Target, large ribosomal subunit protein uL6 from Parcubacteria group (possibly one domain of it): MSRIGKQPVIIPPDVDVEIKETFVIVKGTKGEISVAIPKLVKITKQDNAITVQVENPENHLERSLWGTIQRLLGNAITGVTNGFTKKLLISGVGYRAQMKDKTLVLEVGFTHPLEFAPQEGVTVTVEGTNIILVSGIDKQRVGALASRIRAAKKPEPYKGKGIAYEGEKIQRKAGKQAAGATK
Starting binder, a minibinder of 69 residues: MTKEEAAILLEQFISIAKEEGLSESYAERLVDQFSEFAEKDANAKEALKYFKKYVKTGDDSFLEDFANQ

Structure prediction before any mutation:
């Protein structure tokens, strides 16, 4: 059956997968990640694939467990082989980013610069003064840190000053106060 | 998901935490993983609150109350 619960997760040749009682360790060239495995979910490993199974695929919770665990295992494999990267862009006169050792320092119009301490498993780099790259093997941690950095100075609606994801569409206002605008 | 399903999910994660022990780093990873279920589900969000309490206190007496509601 080609339903969600029966598709294998492919293990690339440079990835090692170790199945433990309550978690799976995924090891690759960039590091390792563990994925916790609920008892309702069974994991089996063949030569180059992981199969995620549940007893009752028609049960809503068990289908959700299957889908989420399969996605987390796939993300783990991608993370330890290629990694994940989010790119943030700073716009605005006088706004800039720099690295102070491993700490990200943002000058975005506040009295004090904002500092983001290093997080385990996530690397931040700055290109020029206005490009911030957030990288790591853990998709969720990379996304969470990138989101926190953007939230430090969300793009304002009139001139677009602030921090935005690469390719993010910034809604602009023509000087009229719209209901619900709070950025 | 239903509240009963969210209670089962909570029990699943508490069971993992009991078997592995709770270092601060491992507890954080379990909370992150639980959060994947709670993104757009009110019952799972409520269950996540109980799981967070468990990882902070080690007290799982709330599990029976949540599961029986």
């Amino acid at each position: 059956m080609s339903r969600i619960g029966k598709q294998p997760v492919i293990i690339p040749p440079d990835v090692d997968v170790e199945i433990k009682e309550t978690f799976v360790i995924v090891k690759g060239t960039k590091g390792e990640i563990s994925v916790a495995i609920p008892k309702l979910v069974k994991i089996t490993k063949q030569d180059n694939a992981i199969t995620v199974q549940v007893e009752n695929p028609e049960n809503h919770l068990e289908r959700s467990l299957w889908g989420t665990i399969q996605r987390l295992l796939g993300n783990a494999i991608t993370g330890v082989t290629n990694g994940f990267t989010k790119k943030l862009l700073i716009s605005g006169v006088g706004y800039r980013a720099q690295m102070k050792d491993k700490t990200l320092v943002l000058e975005v119009g506040f009295t004090h610069p904002l500092e983001f301490a290093p997080q385990e498993g996530v690397t931040v780099t700055v290109e020029g003064t206005n490009i911030i790259l957030v990288s790591g093997i853990d998709k969720q941690r990379v996304g969470a840190l990138a989101s926190r950095i953007r939230a430090a100075k969300k793009p304002e609606p009139y001139k677009g000053k602030g921090i935005a994801y690469e390719g993010e569409k910034i809604q602009r206002k023509a000087g009229k106060q719209a209901a619900g605008a709070t950025k | 998901m239903t509240k009963e399903e969210a209670a089962i999910l909570l029990e699943q994660f508490i069971s993992i935490a009991k078997e592995e022990g709770l270092s601060e780093s491992y507890a954080e990873r379990l909370v992150d993983q639980f959060s994947e279920f709670a993104e757009k589900d009110a019952n799972a969000k409520e269950a996540l609150k109980y799981f967070k309490k468990y990882v902070k206190t080690g007290d799982d007496s709330f599990l029976e109350d949540f599961a029986n509601q």

The binder lays two helices over a mixed patch of uL6. Target helix residues His60 to Leu72 offer a largely nonpolar ridge, with Arg71 adding positive charge. Beside it lie the strand residues Phe23 and Ile33 to Ala36, the loop residues Glu21, Thr22 and Ile37 to Leu40, and a polar corner formed by Asp138, Gln140 and Arg141. In the starting model, the binder's helix 1 covers Leu61, Thr22 and the Pro38 to Leu40 loop, while its helix 2 covers Ala36, Leu65, Thr68, Arg71 and Leu72. Structures and effects alike are computed, not measured: each effect described below rests on how a structure prediction model judges the interface. Each variant is compared with the template, meaning the best design so far, which at first is the starting binder.

What does Glu19 to Asp do in helix 1 of the binder? Predicted binding is strongly reduced, and the template stays as it is. Glu19 forms a salt bridge with target Lys39 and touches Thr22, although it also sits near the like-charged Glu21. For Asp19 the model gives no dependable placement, so its contacts cannot be read. Asp keeps the charge but is shorter, so lost reach is a possible reason.

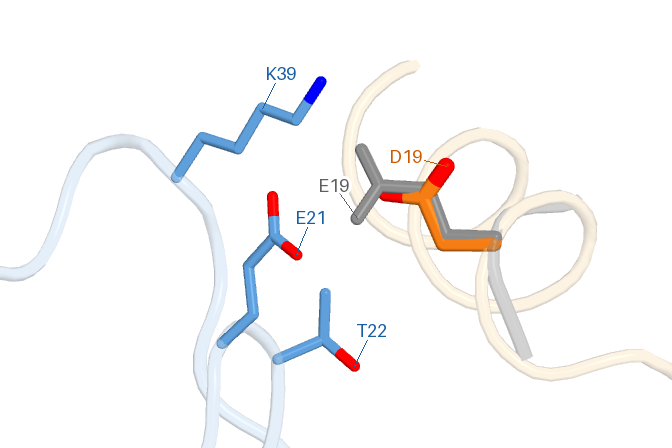
Glu19 to Asp, modelled onto the earlier design's pose, with the old side chain in gray, the new one in orange and target residues Glu21, Thr22 and Lys39 in blue. The close-ups each come from a single predicted structure, whose polar contacts are dashed; only those that persist from model to model count as bonds in the text.

Can Phe37, in helix 2, be exchanged for a smaller nonpolar residue, with the mutation Phe37 to Leu? Predicted affinity is much lower, so the template is kept. Phe37 rests against target Leu65 and Thr68. The model is unsure where the variant sits, which leaves the new contacts unknown. Leu is nonpolar too but has no aromatic ring, and the smaller surface may matter here.

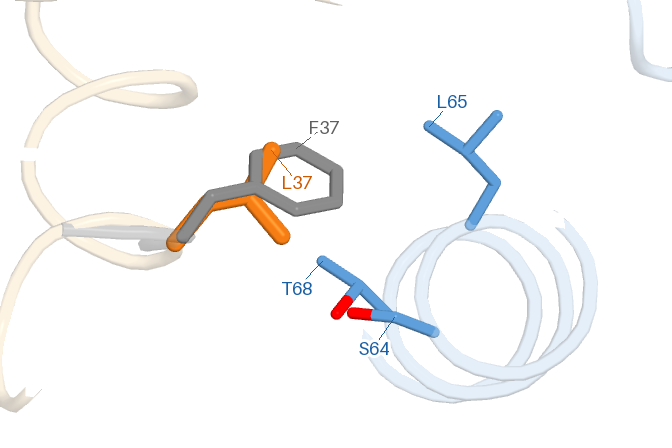
Phe37 to Leu, modelled onto the earlier design's pose, beside target residues Ser64, Leu65 and Thr68.

How does the polar corner respond to Asp32 to Met in helix 2? Predicted binding is improved, and this variant becomes the new template. The backbone of residue 32 hydrogen-bonds to target Gln140 both before and after. What Met32 adds is side-chain contact with Gln140 and Arg141, and binder Glu36 gains a hydrogen bond to Gln140. The longer, nonpolar side chain probably helps by covering more of the target.

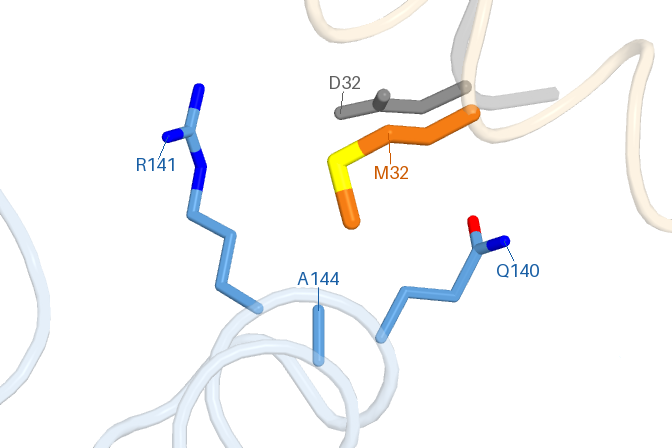
Asp32 to Met near target residues Gln140, Arg141 and Ala144.

Does Phe37 to Leu fare differently now that the template carries Met32? It does not: predicted binding is again strongly reduced, and the Met32 template stands. This time the pose is readable, and Leu37 still touches Leu65 and Thr68. The losses lie elsewhere, in the hydrogen bond from binder Ser15 to Lys39 and the salt bridge from binder Arg29 to Asp138. Those losses may contribute, but why this mutation would cause them is not clear from the contacts.

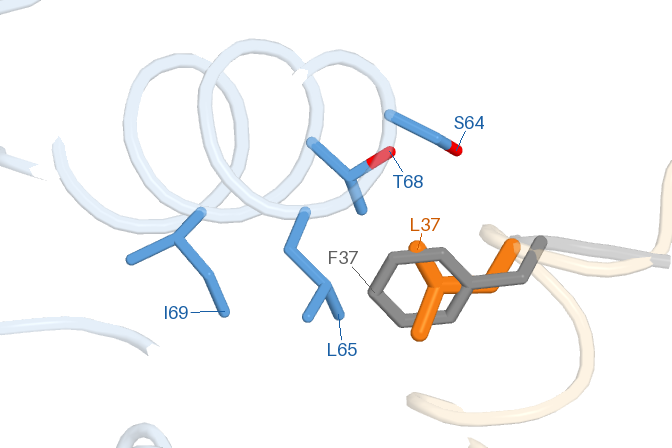
Phe37 to Leu in the Met32 background, with target residues Ser64, Leu65, Thr68 and Ile69.

What follows from Glu5 to Asp, near the start of helix 1? Predicted binding is essentially unchanged, and the template is not replaced. Glu5 lies against target Leu61, and Asp5 does the same. The two share a negative charge and differ only in length, which seems to count for little here.

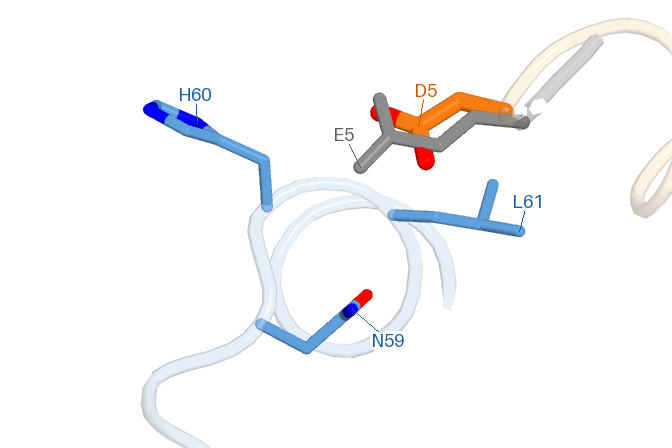
Glu5 to Asp beside target residues Asn59, His60 and Leu61.

Would an aromatic residue serve at position 32, through Met32 to Tyr? Predicted affinity drops sharply, so Met32 remains in the template. Tyr32 keeps the backbone hydrogen bond to Gln140 and still touches that residue, but it contacts Ala144 where Met32 contacted Arg141. Binder Arg29 gains a hydrogen bond to Ser34, while Glu36 loses its contact with Gln140. Size alone is evidently not enough; the bulkier, rigid ring may simply suit this corner less well than flexible Met.

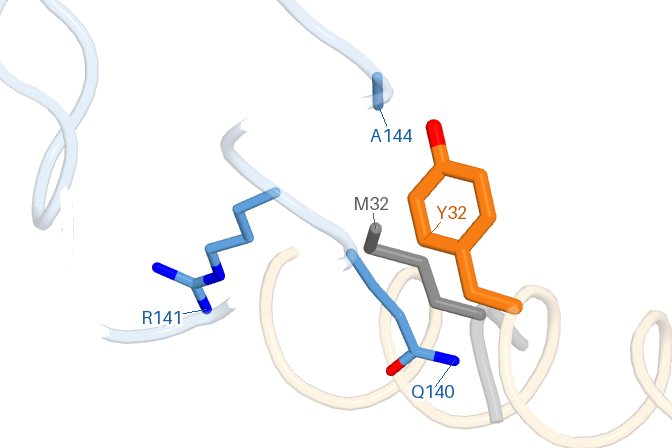
Met32 to Tyr near target residues Gln140, Arg141 and Ala144.

Is a flexible side chain an option at position 37, with Phe37 to Met? Predicted binding is strongly reduced, and Phe37 stays. The template has Phe37 against Leu65 and Thr68, whereas the variant gets no trustworthy placement. Met is nonpolar and fairly large but lacks the aromatic ring; beyond that, the contacts offer no explanation.

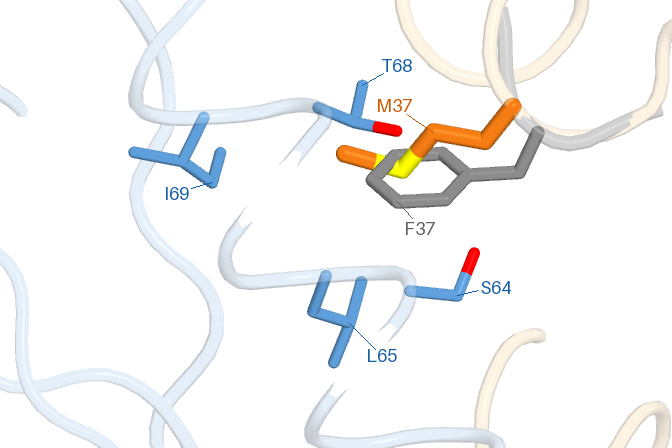
Phe37 to Met with target residues Ser64, Leu65, Thr68 and Ile69.

What about Phe13 to Ile in helix 1, at the margin of the interface? Predicted affinity is much lower, and the template carries on unaltered. Phe13 makes only slight contact with target Pro38, too little to account for so large an effect. The model cannot place the variant reliably. Phe13 may matter more to the binder's own fold than to the target, though the contacts do not show this.

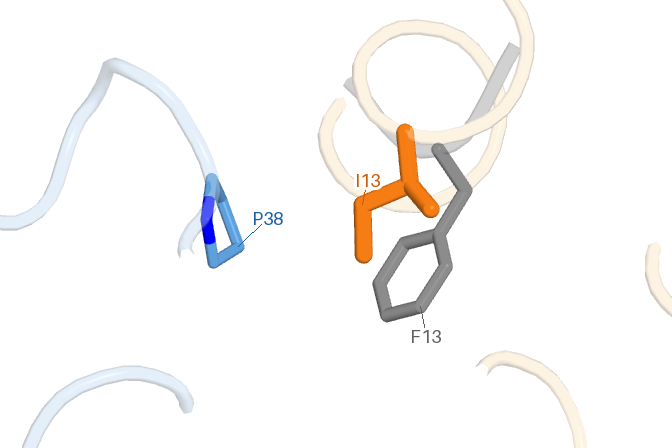
Phe13 to Ile, modelled onto the earlier design's pose, next to target residue Pro38.

How much depends on the length of the acidic side chain in Glu28 to Asp, in helix 2? Predicted binding is more or less unchanged, and the template keeps Glu28. Glu28 forms a salt bridge with target Arg141. The shorter Asp28 has no lasting contact with the target, and Ser15 also loses its hydrogen bond to Lys39. The salt bridge therefore appears to add little to the prediction.

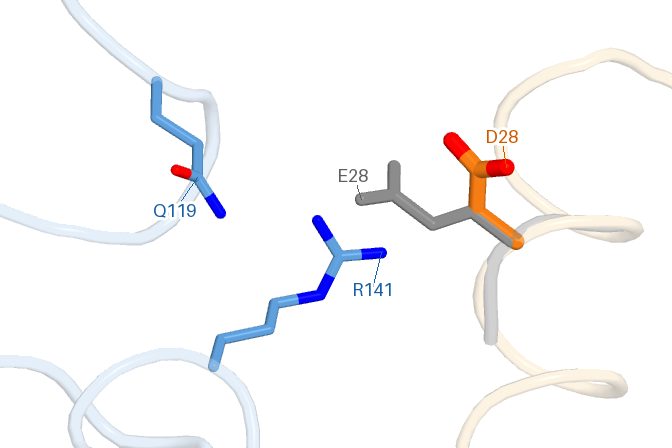
Glu28 to Asp near target residues Gln119 and Arg141.

Does a larger ring help at position 30 of helix 2, through Leu30 to Phe? Predicted binding is strongly reduced, so Leu30 is retained. Leu30 only grazes target Ala36, and the variant's position is too uncertain to interpret. The added bulk may not fit where Leu sits, but the contacts cannot settle the matter.

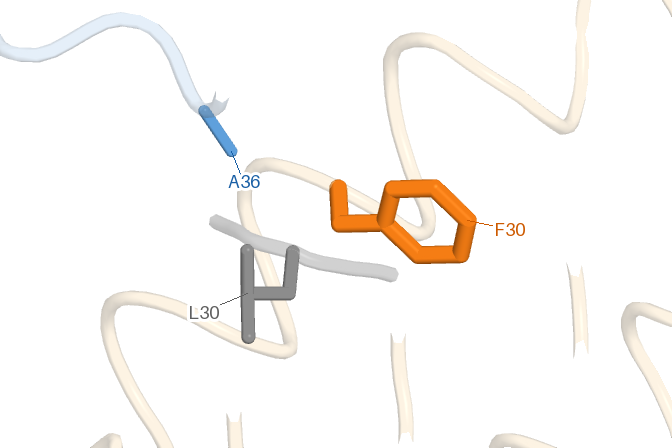
Leu30 to Phe, modelled onto the earlier design's pose, by target residue Ala36.

What changes with Tyr26 to Ile, in helix 2? Predicted affinity is higher, and the variant becomes the template, now carrying both Ile26 and Met32. Tyr26 has no steady contact with the target, while Ile26 rests against Phe23. A fully nonpolar side chain suits a nonpolar neighbour, which is a likely source of the gain.

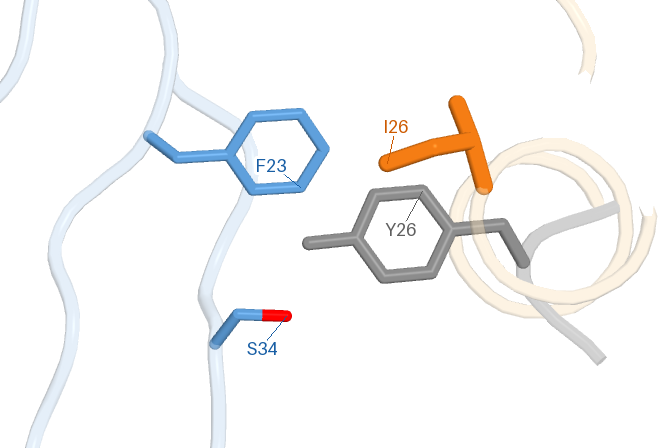
Tyr26 to Ile near target residues Phe23 and Ser34.

With Ile26 and Met32 both in place, what does Phe37 to Leu do? Predicted binding is about the same this time, and the template keeps Phe37. Leu37 touches Ser64 as well as Leu65 and Thr68, and binder Met1 gains contact with Leu61. These extra contacts may offset the lost ring, so the cost of this mutation seems to depend on the rest of the binder.

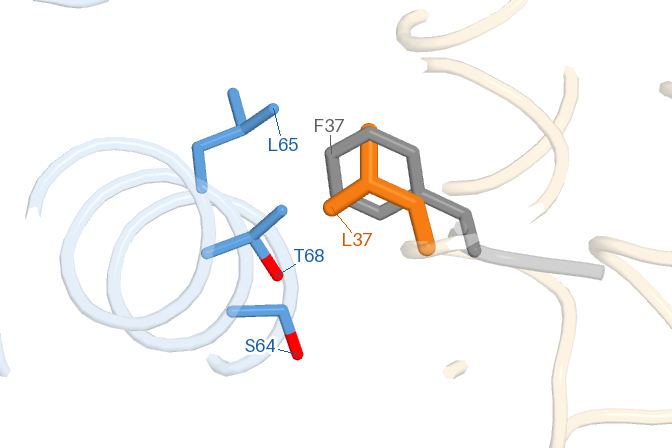
Phe37 to Leu in the Ile26 and Met32 background, with target residues Ser64, Leu65 and Thr68.

Can a neutral polar residue stand in at position 20 of helix 1, by Glu20 to Asn? Predicted affinity barely moves, and Glu20 stays in the template. Glu20 hydrogen-bonds to target Thr22 and touches both Thr22 and Phe23. Asn20 keeps the hydrogen bond and the Phe23 contact, although Ile26 loses its own contact with Phe23. Retained hydrogen bonding is a plausible reason that so little changes.

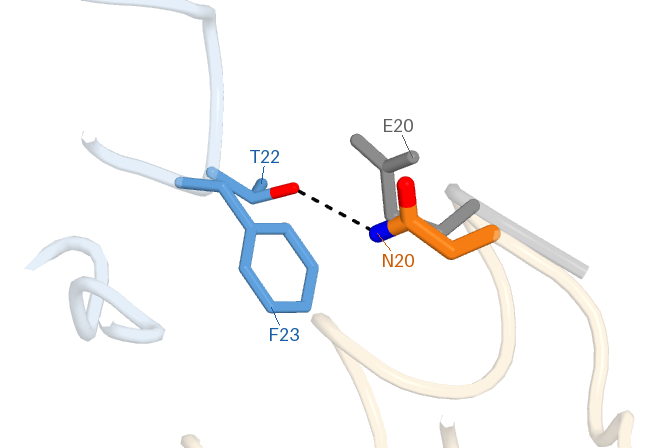
Glu20 to Asn beside target residues Thr22 and Phe23.

What if helix 2 gives up a positive charge, with Arg29 to Leu? Predicted binding is strongly reduced, and the template holds on to Arg29. Arg29 forms a salt bridge with target Asp138, despite lying near the like-charged Arg141. Leu29 touches Phe23 instead, and Met1 gains contact with Leu61. Leu has no charge to pair with Asp138, and the new nonpolar contacts do not seem to compensate.

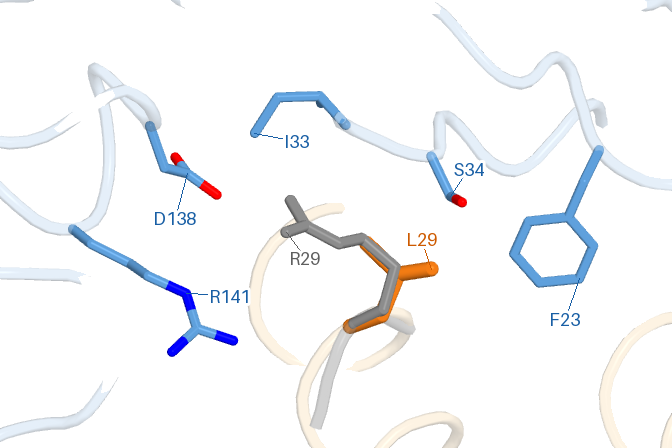
Arg29 to Leu near target residues Phe23, Ile33, Ser34, Asp138 and Arg141.

Returning to position 20, how does a nonpolar residue do, in Glu20 to Leu? Predicted binding is reduced, plainly though not drastically, and the template is unchanged. Leu20 still touches Phe23 but loses the hydrogen bond to Thr22, which its side chain cannot make. Ile16 gains contact with Ile37 and Pro38, while Ile26 loses Phe23. As Asn20 also costs Ile26 that contact, the missing hydrogen bond is the likelier reason.

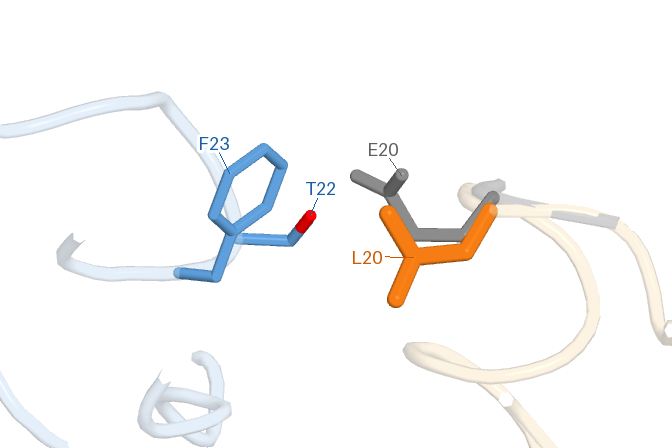
Glu20 to Leu beside target residues Thr22 and Phe23.

Is position 5 as accommodating when the mutation is Glu5 to Pro? Predicted affinity is much lower, and Glu5 remains. Glu5 lies against Leu61, but the model finds no convincing position for the variant. Pro is rigid and lacks the backbone hydrogen that helices use, so it may disturb helix 1.

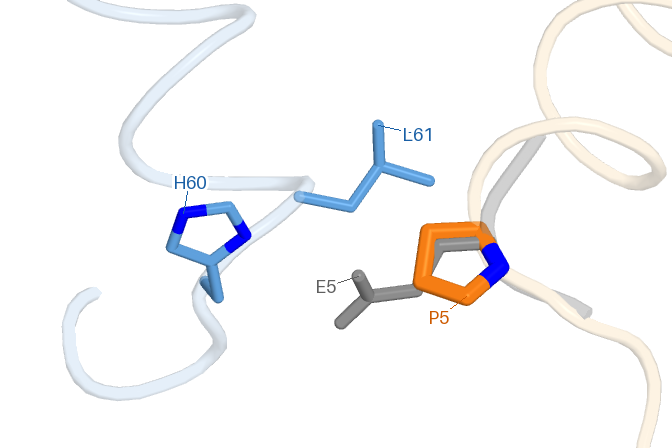
Glu5 to Pro, modelled onto the earlier design's pose, beside target residues His60 and Leu61.

What does reversing the charge do at position 19, with Glu19 to Lys? Predicted binding is roughly unchanged, so the template keeps Glu19. In this template Glu19 touches Thr22 and sits near the like-charged Glu21. Lys19 touches both and forms a salt bridge with Glu21, as opposite charges allow. Met1 also gains contact with Leu61, and Glu36 with Thr68, yet none of this raises the prediction.

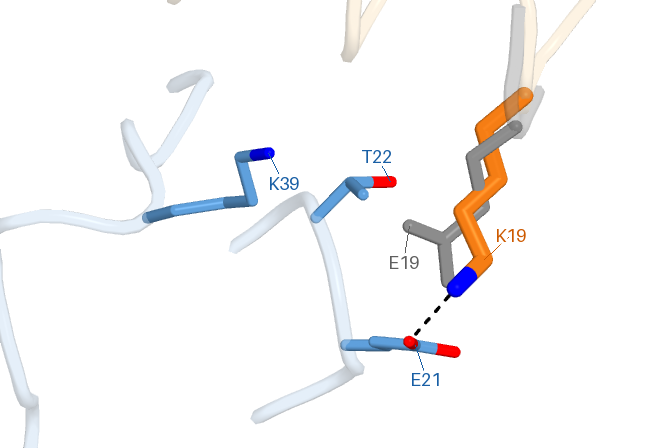
Glu19 to Lys near target residues Glu21, Thr22 and Lys39.

The best design overall is therefore the template carrying Asp32 to Met and Tyr26 to Ile, and its predicted binding is strongly improved over the starting binder.

Final binder: MTKEEAAILLEQFISIAKEEGLSESIAERLVMQFSEFAEKDANAKEALKYFKKYVKTGDDSFLEDFANQ

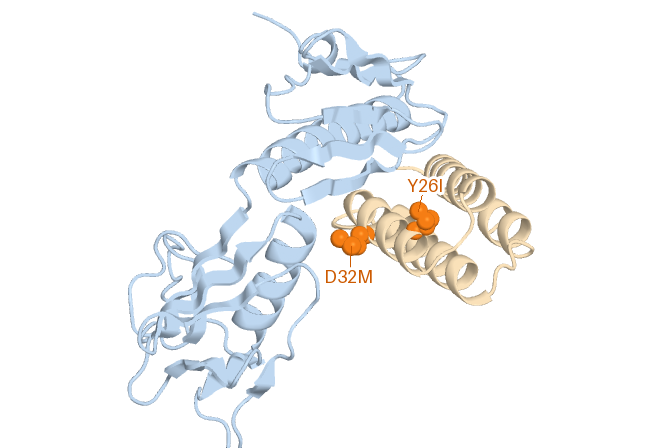
The whole final complex, with the target in pale blue, the binder in pale orange and the side chains that differ from the start as orange spheres.

What does this target want from a binder? The predictions favor nonpolar side chains over its nonpolar surfaces: Ile8 and Leu9 against Leu61, Ile26 against Phe23, and Phe37 against Leu65 and Thr68. Phe is the safest choice at 37, since Met and Leu both weaken the prediction in earlier templates and Leu is tolerated only once Ile26 is present. At 32, a flexible nonpolar Met beside Gln140 and Arg141 is favored over both Asp and Tyr.

Polar partners need matching chemistry. A positive charge at 29 suits Asp138, and a side chain able to hydrogen-bond to Thr22 suits position 20. Gln12, Gln33 and Glu36 also reach the Pro38 to Leu40 loop, Ala36 and Arg71 respectively, but no mutation tests them. The salt bridge from Glu28 to Arg141 looks expendable. Position 19 accepts Glu or Lys, while Asp there is predicted to be costly, though it was tried only in the starting binder.

The predictions advise against Pro at 5, where Asp is tolerated, and against Ile at 13 or Phe at 30, even though both of those positions hardly meet the target. More contact is not a reliable guide by itself: several variants gain contacts without any predicted benefit.